The target is the head-to-tail stopper: MRWHRENHTGGAYAAGAYRVHRAEAAALGWVAKGPCVETSHHETKVAAQAECERALNARIDDPNTEVVPGDHLLLRDSGKVGQLAQRLNGDETPADRVVYAIRMPYGKTLCRVRSEFTLIDPYDGVDKPTLVG

The starting nanobody, numbered sequentially along the chain, is: QWQLVESGGGLVQAGGSLRLSCTASGFTVSSVTMGWYRQTAGNEREWVALILSLGFIAYADSVKGRFTISRDNAKNTVYLQMNSLKPEDTAVYYCTANDQSSDSYDSNYWGQGTPVTVSS

Co-folded model of the target and the binder:
């Protein structure tokens, strides 16, 4: 996961569909939010982020996992990576017919069904780019 | 201009191993997404493995645990190590490159392909 500051105070961070922020009562530490988060309150920012990483990895391990806005999606036909913008069908639509709107890095939106993409963490196990000339 | 040259295909017995190579020219393999696809006659190309510019790696479910993609930036080359090969892995294997910063659907570059045959 790659975390970004959401405010200038350093009290809120985001990564894909996940958020961590300082609890209102400082003694309660940090709050983790996102799909499949099981423990919301943690003593440290790092512990809250680690719970978000555990939750994302559990979802990645399930090939039929539900995807939510902000998730990073690998398009199988091209190897390009986008982020889920929204589900386009009602809840009654069979899972294999649900259409998803996927935002690409340059603002282009593509429509795909679930079988055409894979939920990923594009920063997990990342070999950092080496610009060796 | 961008070019991709695959090598290492051939005939192998089931349970055997092969290493495919893809050497790039005109760009640096670490600056783009590199990958392997395969195709049998009368079918669409099937995704096998990808390595993103930052180093994230993904595999198709059918090859997980058996195939390994890797990148040698000094040789400007991407490899596919194929172990525990099955007759179902028989296909023409294509190397591909795409720039995630490009918005074009058809921005993928493709090699000419290297045939792999796995005998039962």
């Amino acid at each position: 996961m790659r975390w970004h500051r959401e405010n200038h105070t350093g009290g809120a961070y985001a990564a894909g569909a996940y958020r961590v922020h300082r609890a209102e009562a400082a003694a309660l530490g940090w709050v983790a939010k996102g799909p499949c988060v099981e423990t919301s309150h943690h003593e440290t920012k790092v512990a809250a982020q680690a719970e978000c990483e555990r939750a994302l990895n559990a979802r990645i391990d399930d090939p039929n996992t539900e995807v939510v806005p902000g998730d990073h999606l690998l398009l199988r036909d091209s190897g390009k990576v986008g982020q889920l913008a929204q589900r386009l069908n009602g809840d009654e639509t069979p899972a294999d017919r649900v259409v998803y709107a996927i935002r690409m890095p340059y603002g282009k939106t593509l429509c795909r069904v679930r079988s055409e993409f894979t939920l990923i963490d594009p920063y997990d196990g990342v070999d950092k780019p080496t610009l060796v000339g | 201009q961008w070019q991709l040259v695959e090598s290492g295909g051939g005939l192998v017995q089931a349970g055997g191993s092969l290493r495919l190579s893809c050497t790039a020219s005109g760009f640096t393999v670490s600056s783009v997404t590199m990958g392997w696809y395969r195709q049998t006659a009368g079918n669409e190309r099937e995704w096998v493995a990808l390595i993103l510019s930052l180093g994230f790696i993904a595999y198709a479910d059918s090859v997980k645990g058996r195939f390994t993609i890797s990148r040698d930036n000094a040789k400007n080359t991407v490899y596919l190590q194929m172990n525990s090969l099955k007759p179902e892995d028989t296909a023409v294997y294509y190397c591909t490159a795409n720039d995630q910063s490009s918005d074009s659907y058809d921005s993928n570059y493709w090699g000419q392909g290297t045939p792999v045959t796995v005998s039962s």

All structures and binding effects here are model predictions, so experiments might show something different.

The first candidate is N98W in CDR3, where Asn98 hydrogen-bonds to the backbone of target Ser78 and rests against Lys80. With this mutation, predicted association is strongly disfavored relative to the parent sequence, meaning the best design so far. No reliable pose emerges. Tryptophan is probably too bulky to replace a small amide against the target backbone.

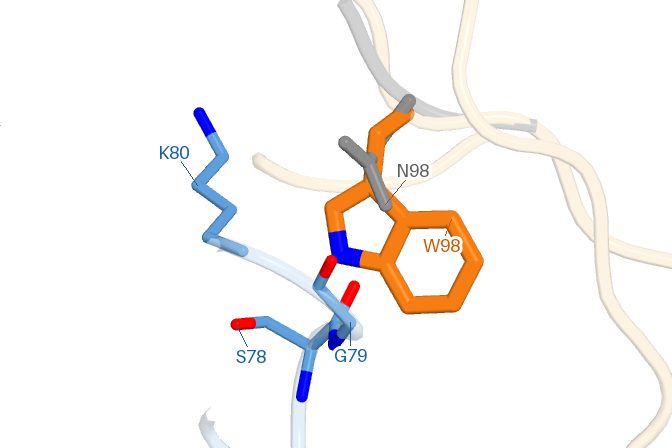
N98W overlaid on the parent pose near target Ser78, Gly79 and Lys80, with the old side chain gray, the new one orange and target residues blue. The close-ups each come from a single predicted structure, whose polar contacts are dashed; only those that persist from model to model count as bonds in the text.

Next is Q100D. The binder's Gln100 hydrogen-bonds to the backbone of target Gly79 and Val81 and touches Lys80. This candidate is predicted to underperform the parent sequence by a wide margin, and it cannot be placed with confidence. Aspartate is shorter and lacks the amide's hydrogen-bond donor, which likely matters against this strand.

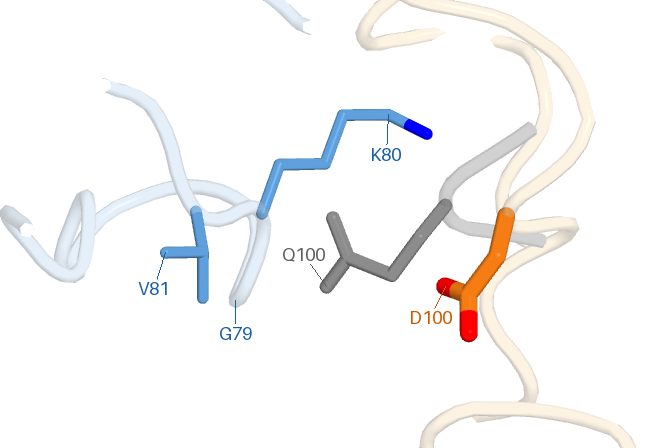
Q100D beside target Gly79, Lys80 and Val81.

F56M/N98Q/Q100E changes both of those amides along with CDR2's Phe56, which lies against target Ile120, Asp121 and Pro122. If these mutations are made, binding is likely to be much poorer. The pose is uncertain. Disturbed backbone hydrogen bonds are a plausible cause, though the three effects cannot be separated.

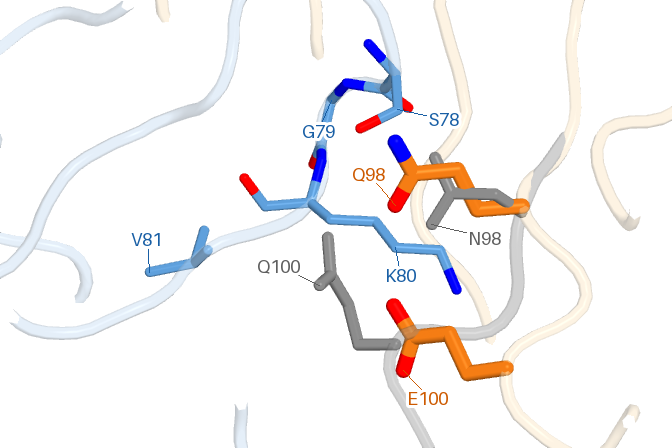
Q100E and N98Q overlaid on the parent pose, with target Ser78 through Val81.

L50K/S101I/D103V replaces CDR2's Leu50, which contacts target Leu74 and Gly79, and two CDR3 residues that lean on target Tyr106. With these in place, the target is expected to be engaged far worse than by the parent sequence. There is no dependable complex to inspect, but burying lysine against a leucine could be costly.

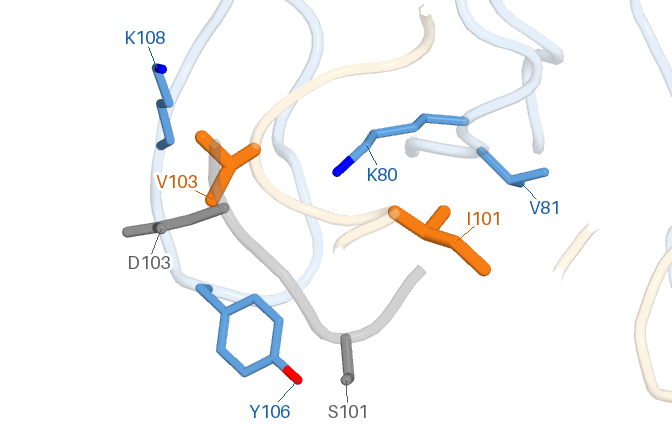
D103V and S101I overlaid on the parent pose, with target Lys80, Val81, Tyr106 and Lys108.

L50I/F56Y revisits the CDR2 residues that cover target Leu74 and Gly79 and the Ile120 to Pro122 stretch. For this binder, computed association is favored over the parent sequence, and both mutations carry forward. Ile50 keeps the leucine's contacts, while Tyr56 keeps the phenylalanine's and adds target Asp124. Either the longer reach or a better hydrophobic fit could be responsible.

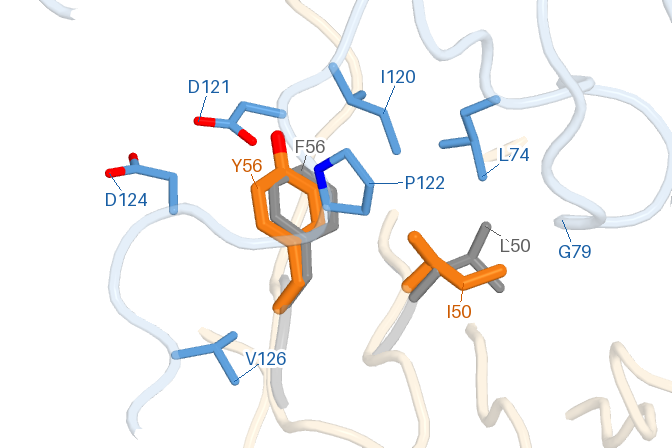
F56Y and L50I with target Leu74, Gly79, Ile120, Pro122 and Asp124.

Y105E replaces a CDR3 tyrosine that sits against target Leu110. The candidate outperforms the parent sequence in the prediction and takes its place. Glu105 still touches Leu110 and forms a salt bridge with target Arg112, a likely source of the gain. Elsewhere, binder Leu54 reaches target Val126, and binder Asp103 picks up target Met104 and a hydrogen bond to the Tyr106 backbone.

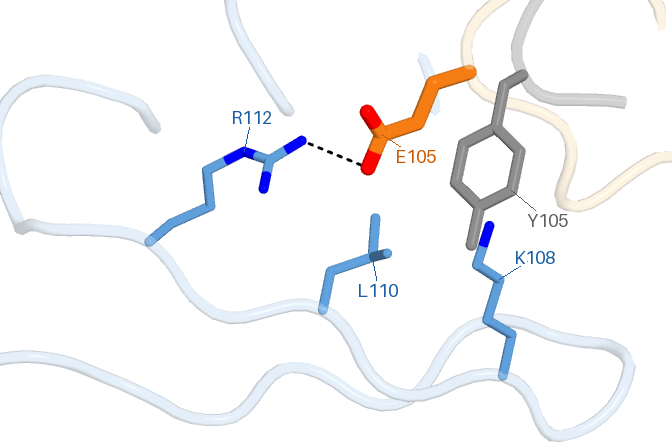
Y105E with target Lys108, Leu110 and Arg112.

T33F enlarges a CDR1 threonine that only grazes target Gly79. Binding is likely to be poorer with this mutation, so Thr33 stays. The ring does settle against Gly79, but binder Ile50 loses its contact there, and binder Asp103 loses its Met104 contact and Tyr106 hydrogen bond. The added bulk seems to displace existing interactions.

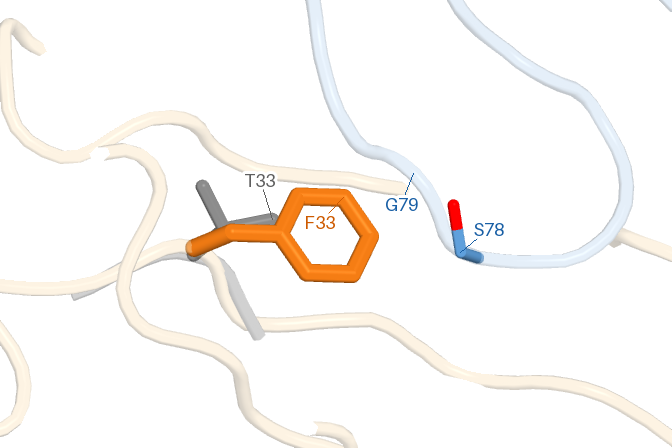
T33F beside target Ser78 and Gly79.

L52V/S101F alters CDR2's Leu52, which spans target Val81 and Pro122, and CDR3's Ser101, next to target Tyr106. With both in place, modelled engagement is far worse than for the parent sequence, and no clear binding mode appears. Valine may be too short for that span, or phenylalanine too large for its spot.

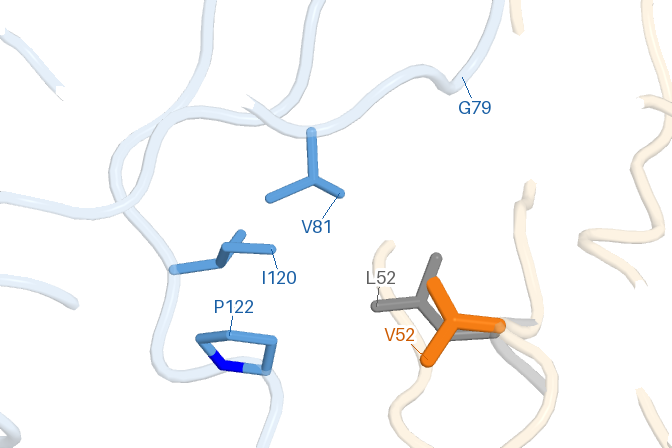
L52V overlaid on the parent pose, with target Gly79, Val81, Ile120 and Pro122.

L52I/Y56D changes the same leucine together with binder Tyr56, which covers target Ile120, Asp121, Pro122 and Asp124. Predicted association is heavily disfavored relative to the parent sequence, with no trustworthy pose. An aspartate near two target aspartates may be repelled, although the reshaped side chain at 52 could also be to blame.

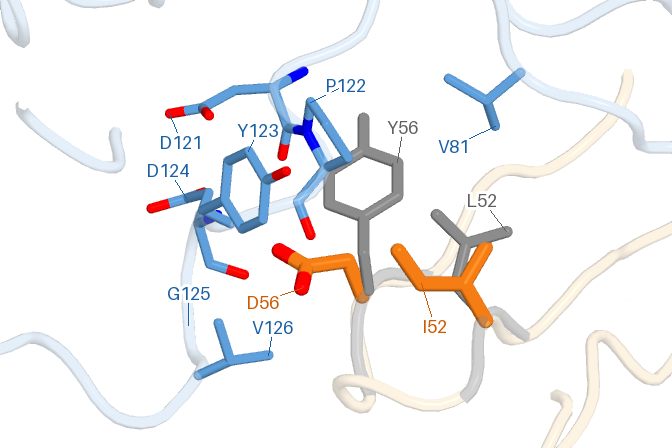
Y56D and L52I overlaid on the parent pose, with target Val81 and Asp121 through Val126.

L54V shortens a CDR2 leucine that touches target Tyr123 and Val126. The binder is computed to fall far short of the parent sequence. Val54 retains Val126 but loses Tyr123, and binder Asp103 no longer hydrogen-bonds to the target's Tyr106 backbone. Leucine's extra length appears necessary to reach Tyr123.

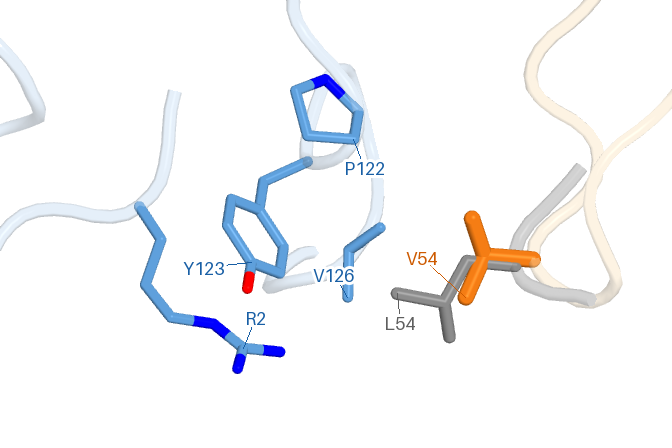
L54V with target Arg2, Pro122, Tyr123 and Val126.

Y56P/S101G/S104R changes Tyr56, on the target's Ile120 to Asp124 loop, Ser101, against target Tyr106, and Ser104, which by now only brushes target Lys80. If all three are made, binding is likely to be better, and this becomes the parent sequence. Pro56 lies further along the loop, on Pro122, Tyr123, Asp124 and Val126. Binder Leu52 gains target Ile120, and framework Asp61 gains target Pro63. Gly101 and Arg104 hardly touch the target, and binder Asp103 gives up its Met104 contact and its hydrogen bonds to the Tyr106 and Lys108 backbone. That pattern suggests a better CDR2 fit, but no candidate isolates the proline.

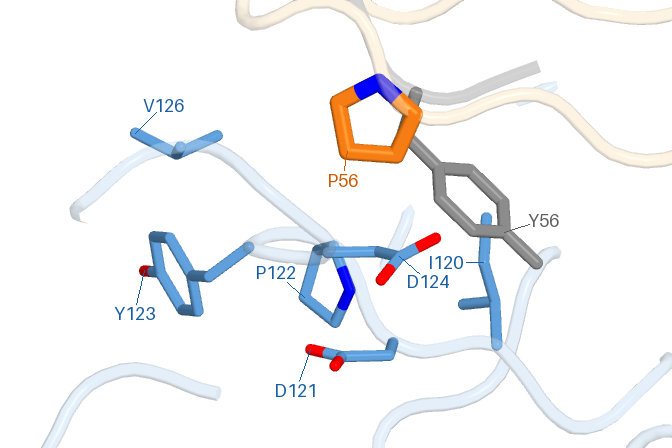
Y56P with target Ile120 through Asp124 and Val126.

S107N swaps a CDR3 serine that hydrogen-bonds to target Lys80. With asparagine in place, the target is predicted to be engaged worse than by the parent sequence. The hydrogen bond survives, but binder Tyr37 loses its packing against target Arg76, as does binder Asn108 against target Ser78. The larger side chain may nudge these residues out of position.

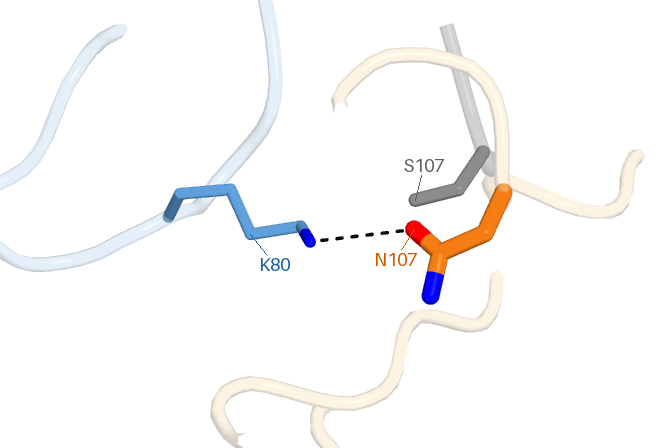
S107N beside target Lys80.

P56Y/G101R/E105P replaces Pro56, on the target's Pro122 to Val126 loop, and two residues with only marginal contacts: Gly101 near target Tyr106, and Glu105, now near target Lys108. Modelled association is disfavored relative to the parent sequence, which is kept. Tyr56 resumes its earlier contacts, Arg101 leans on target Tyr106, Pro105 skims target Ser78, and binder Asp103 meets target Lys108. However, binder Trp47, Leu52 and Asp61 lose target Thr118, Ile120 and Pro63, respectively. This fits a useful role for Pro56, though the other mutations may contribute.

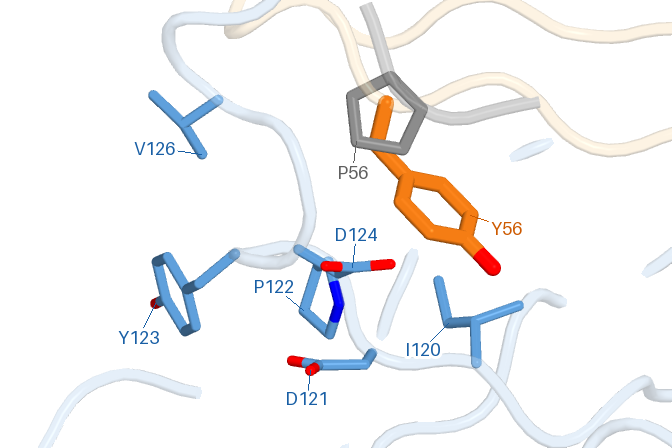
P56Y with target Ile120 through Asp124 and Val126.

L52I now comes alone, at a leucine that contacts target Val81, Ile120 and Pro122. The candidate is predicted to underperform the parent sequence badly. Ile52 keeps only Ile120. Since the two side chains are isomers, shape is the likely explanation: branching next to the backbone seems to prevent this residue from bridging the target's strand and loop.

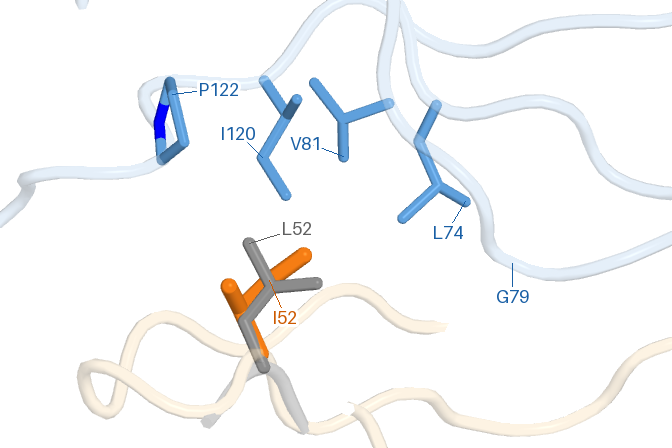
L52I with target Leu74, Gly79, Val81, Ile120 and Pro122.

N98F/N108H replaces two CDR3 asparagines that hydrogen-bond to the backbone of target Ser78. With these mutations, binding is expected to be much poorer, and no convincing pose is found. Rings probably cannot reproduce the compact amide geometry, in line with the tryptophan result at 98.

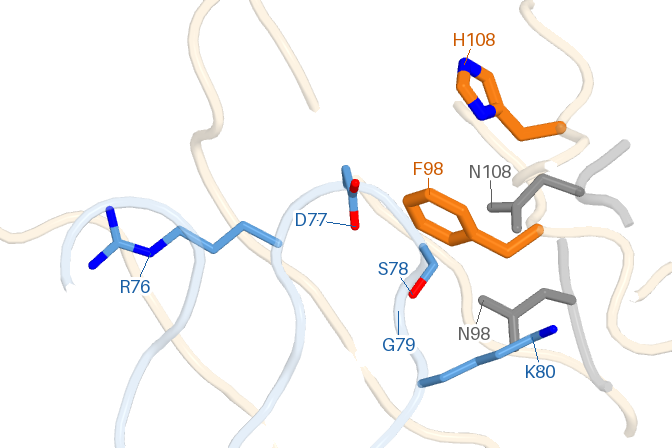
N98F and N108H with target Arg76 through Lys80.

L52I/L54D/R104S changes the bridging Leu52, Leu54 on target Tyr123, and Arg104, which scarcely reaches target Lys80. With these in place, computed engagement is far worse than for the parent sequence, and the binder has no well-defined placement. L52I is damaging enough alone to account for this, and a charge in place of Leu54 may add to the harm.

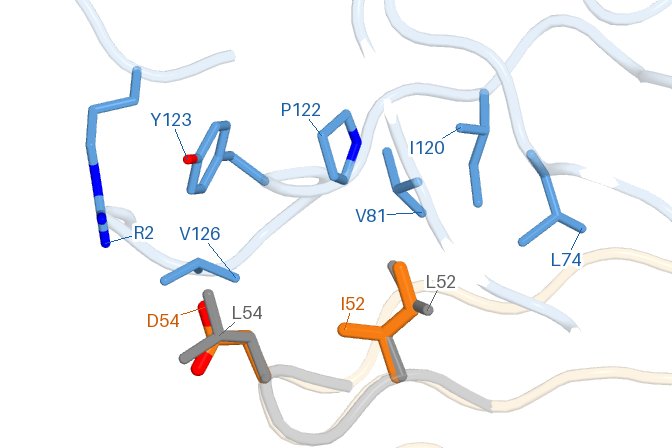
L52I and L54D overlaid on the parent pose, with target Val81, Ile120, Pro122, Tyr123 and Val126.

The best design overall carries L50I/F56P/S101G/S104R/Y105E. It has a confidently modelled interface and is predicted to bind far better than the start: QWQLVESGGGLVQAGGSLRLSCTASGFTVSSVTMGWYRQTAGNEREWVAIILSLGPIAYADSVKGRFTISRDNAKNTVYLQMNSLKPEDTAVYYCTANDQGSDREDSNYWGQGTPVTVSS

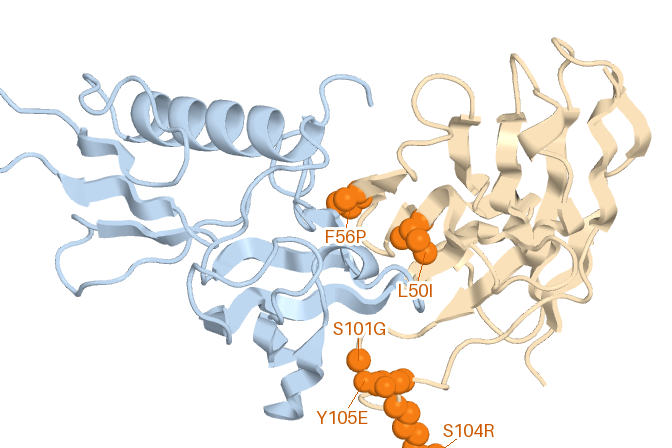
The final complex, with the target pale blue, the binder pale orange and side chains that differ from the start as orange spheres.

For this target, the predictions favor polar side chains that fit closely around its Arg76 to Val81 segment. Binder Asn98, Gln100 and Asn108, with framework Tyr37, hydrogen-bond to that backbone, while the small Ser107 bonds to target Lys80. Alongside them, the predictions favor a hydrophobic surface of specific shape: Trp47 and Ile50 on target Leu74, Leu52 between target Val81, Ile120 and Pro122, and Leu54 on target Tyr123.

At binder position 56, the best design has proline against the target's Pro122 to Val126 loop, though aromatic rings also fit. Glutamate is preferred to tyrosine at 105, even though its salt bridge does not persist in the final model. Gly101 and Arg104 have no separately demonstrated benefit.

The predictions argue against large rings at binder positions 33 and 98, aspartate at 100, asparagine at 107, and beta-branched replacements for the leucines at 52 and 54. Charges at 50, 54 and 56 also look best avoided, although each appears only alongside other mutations.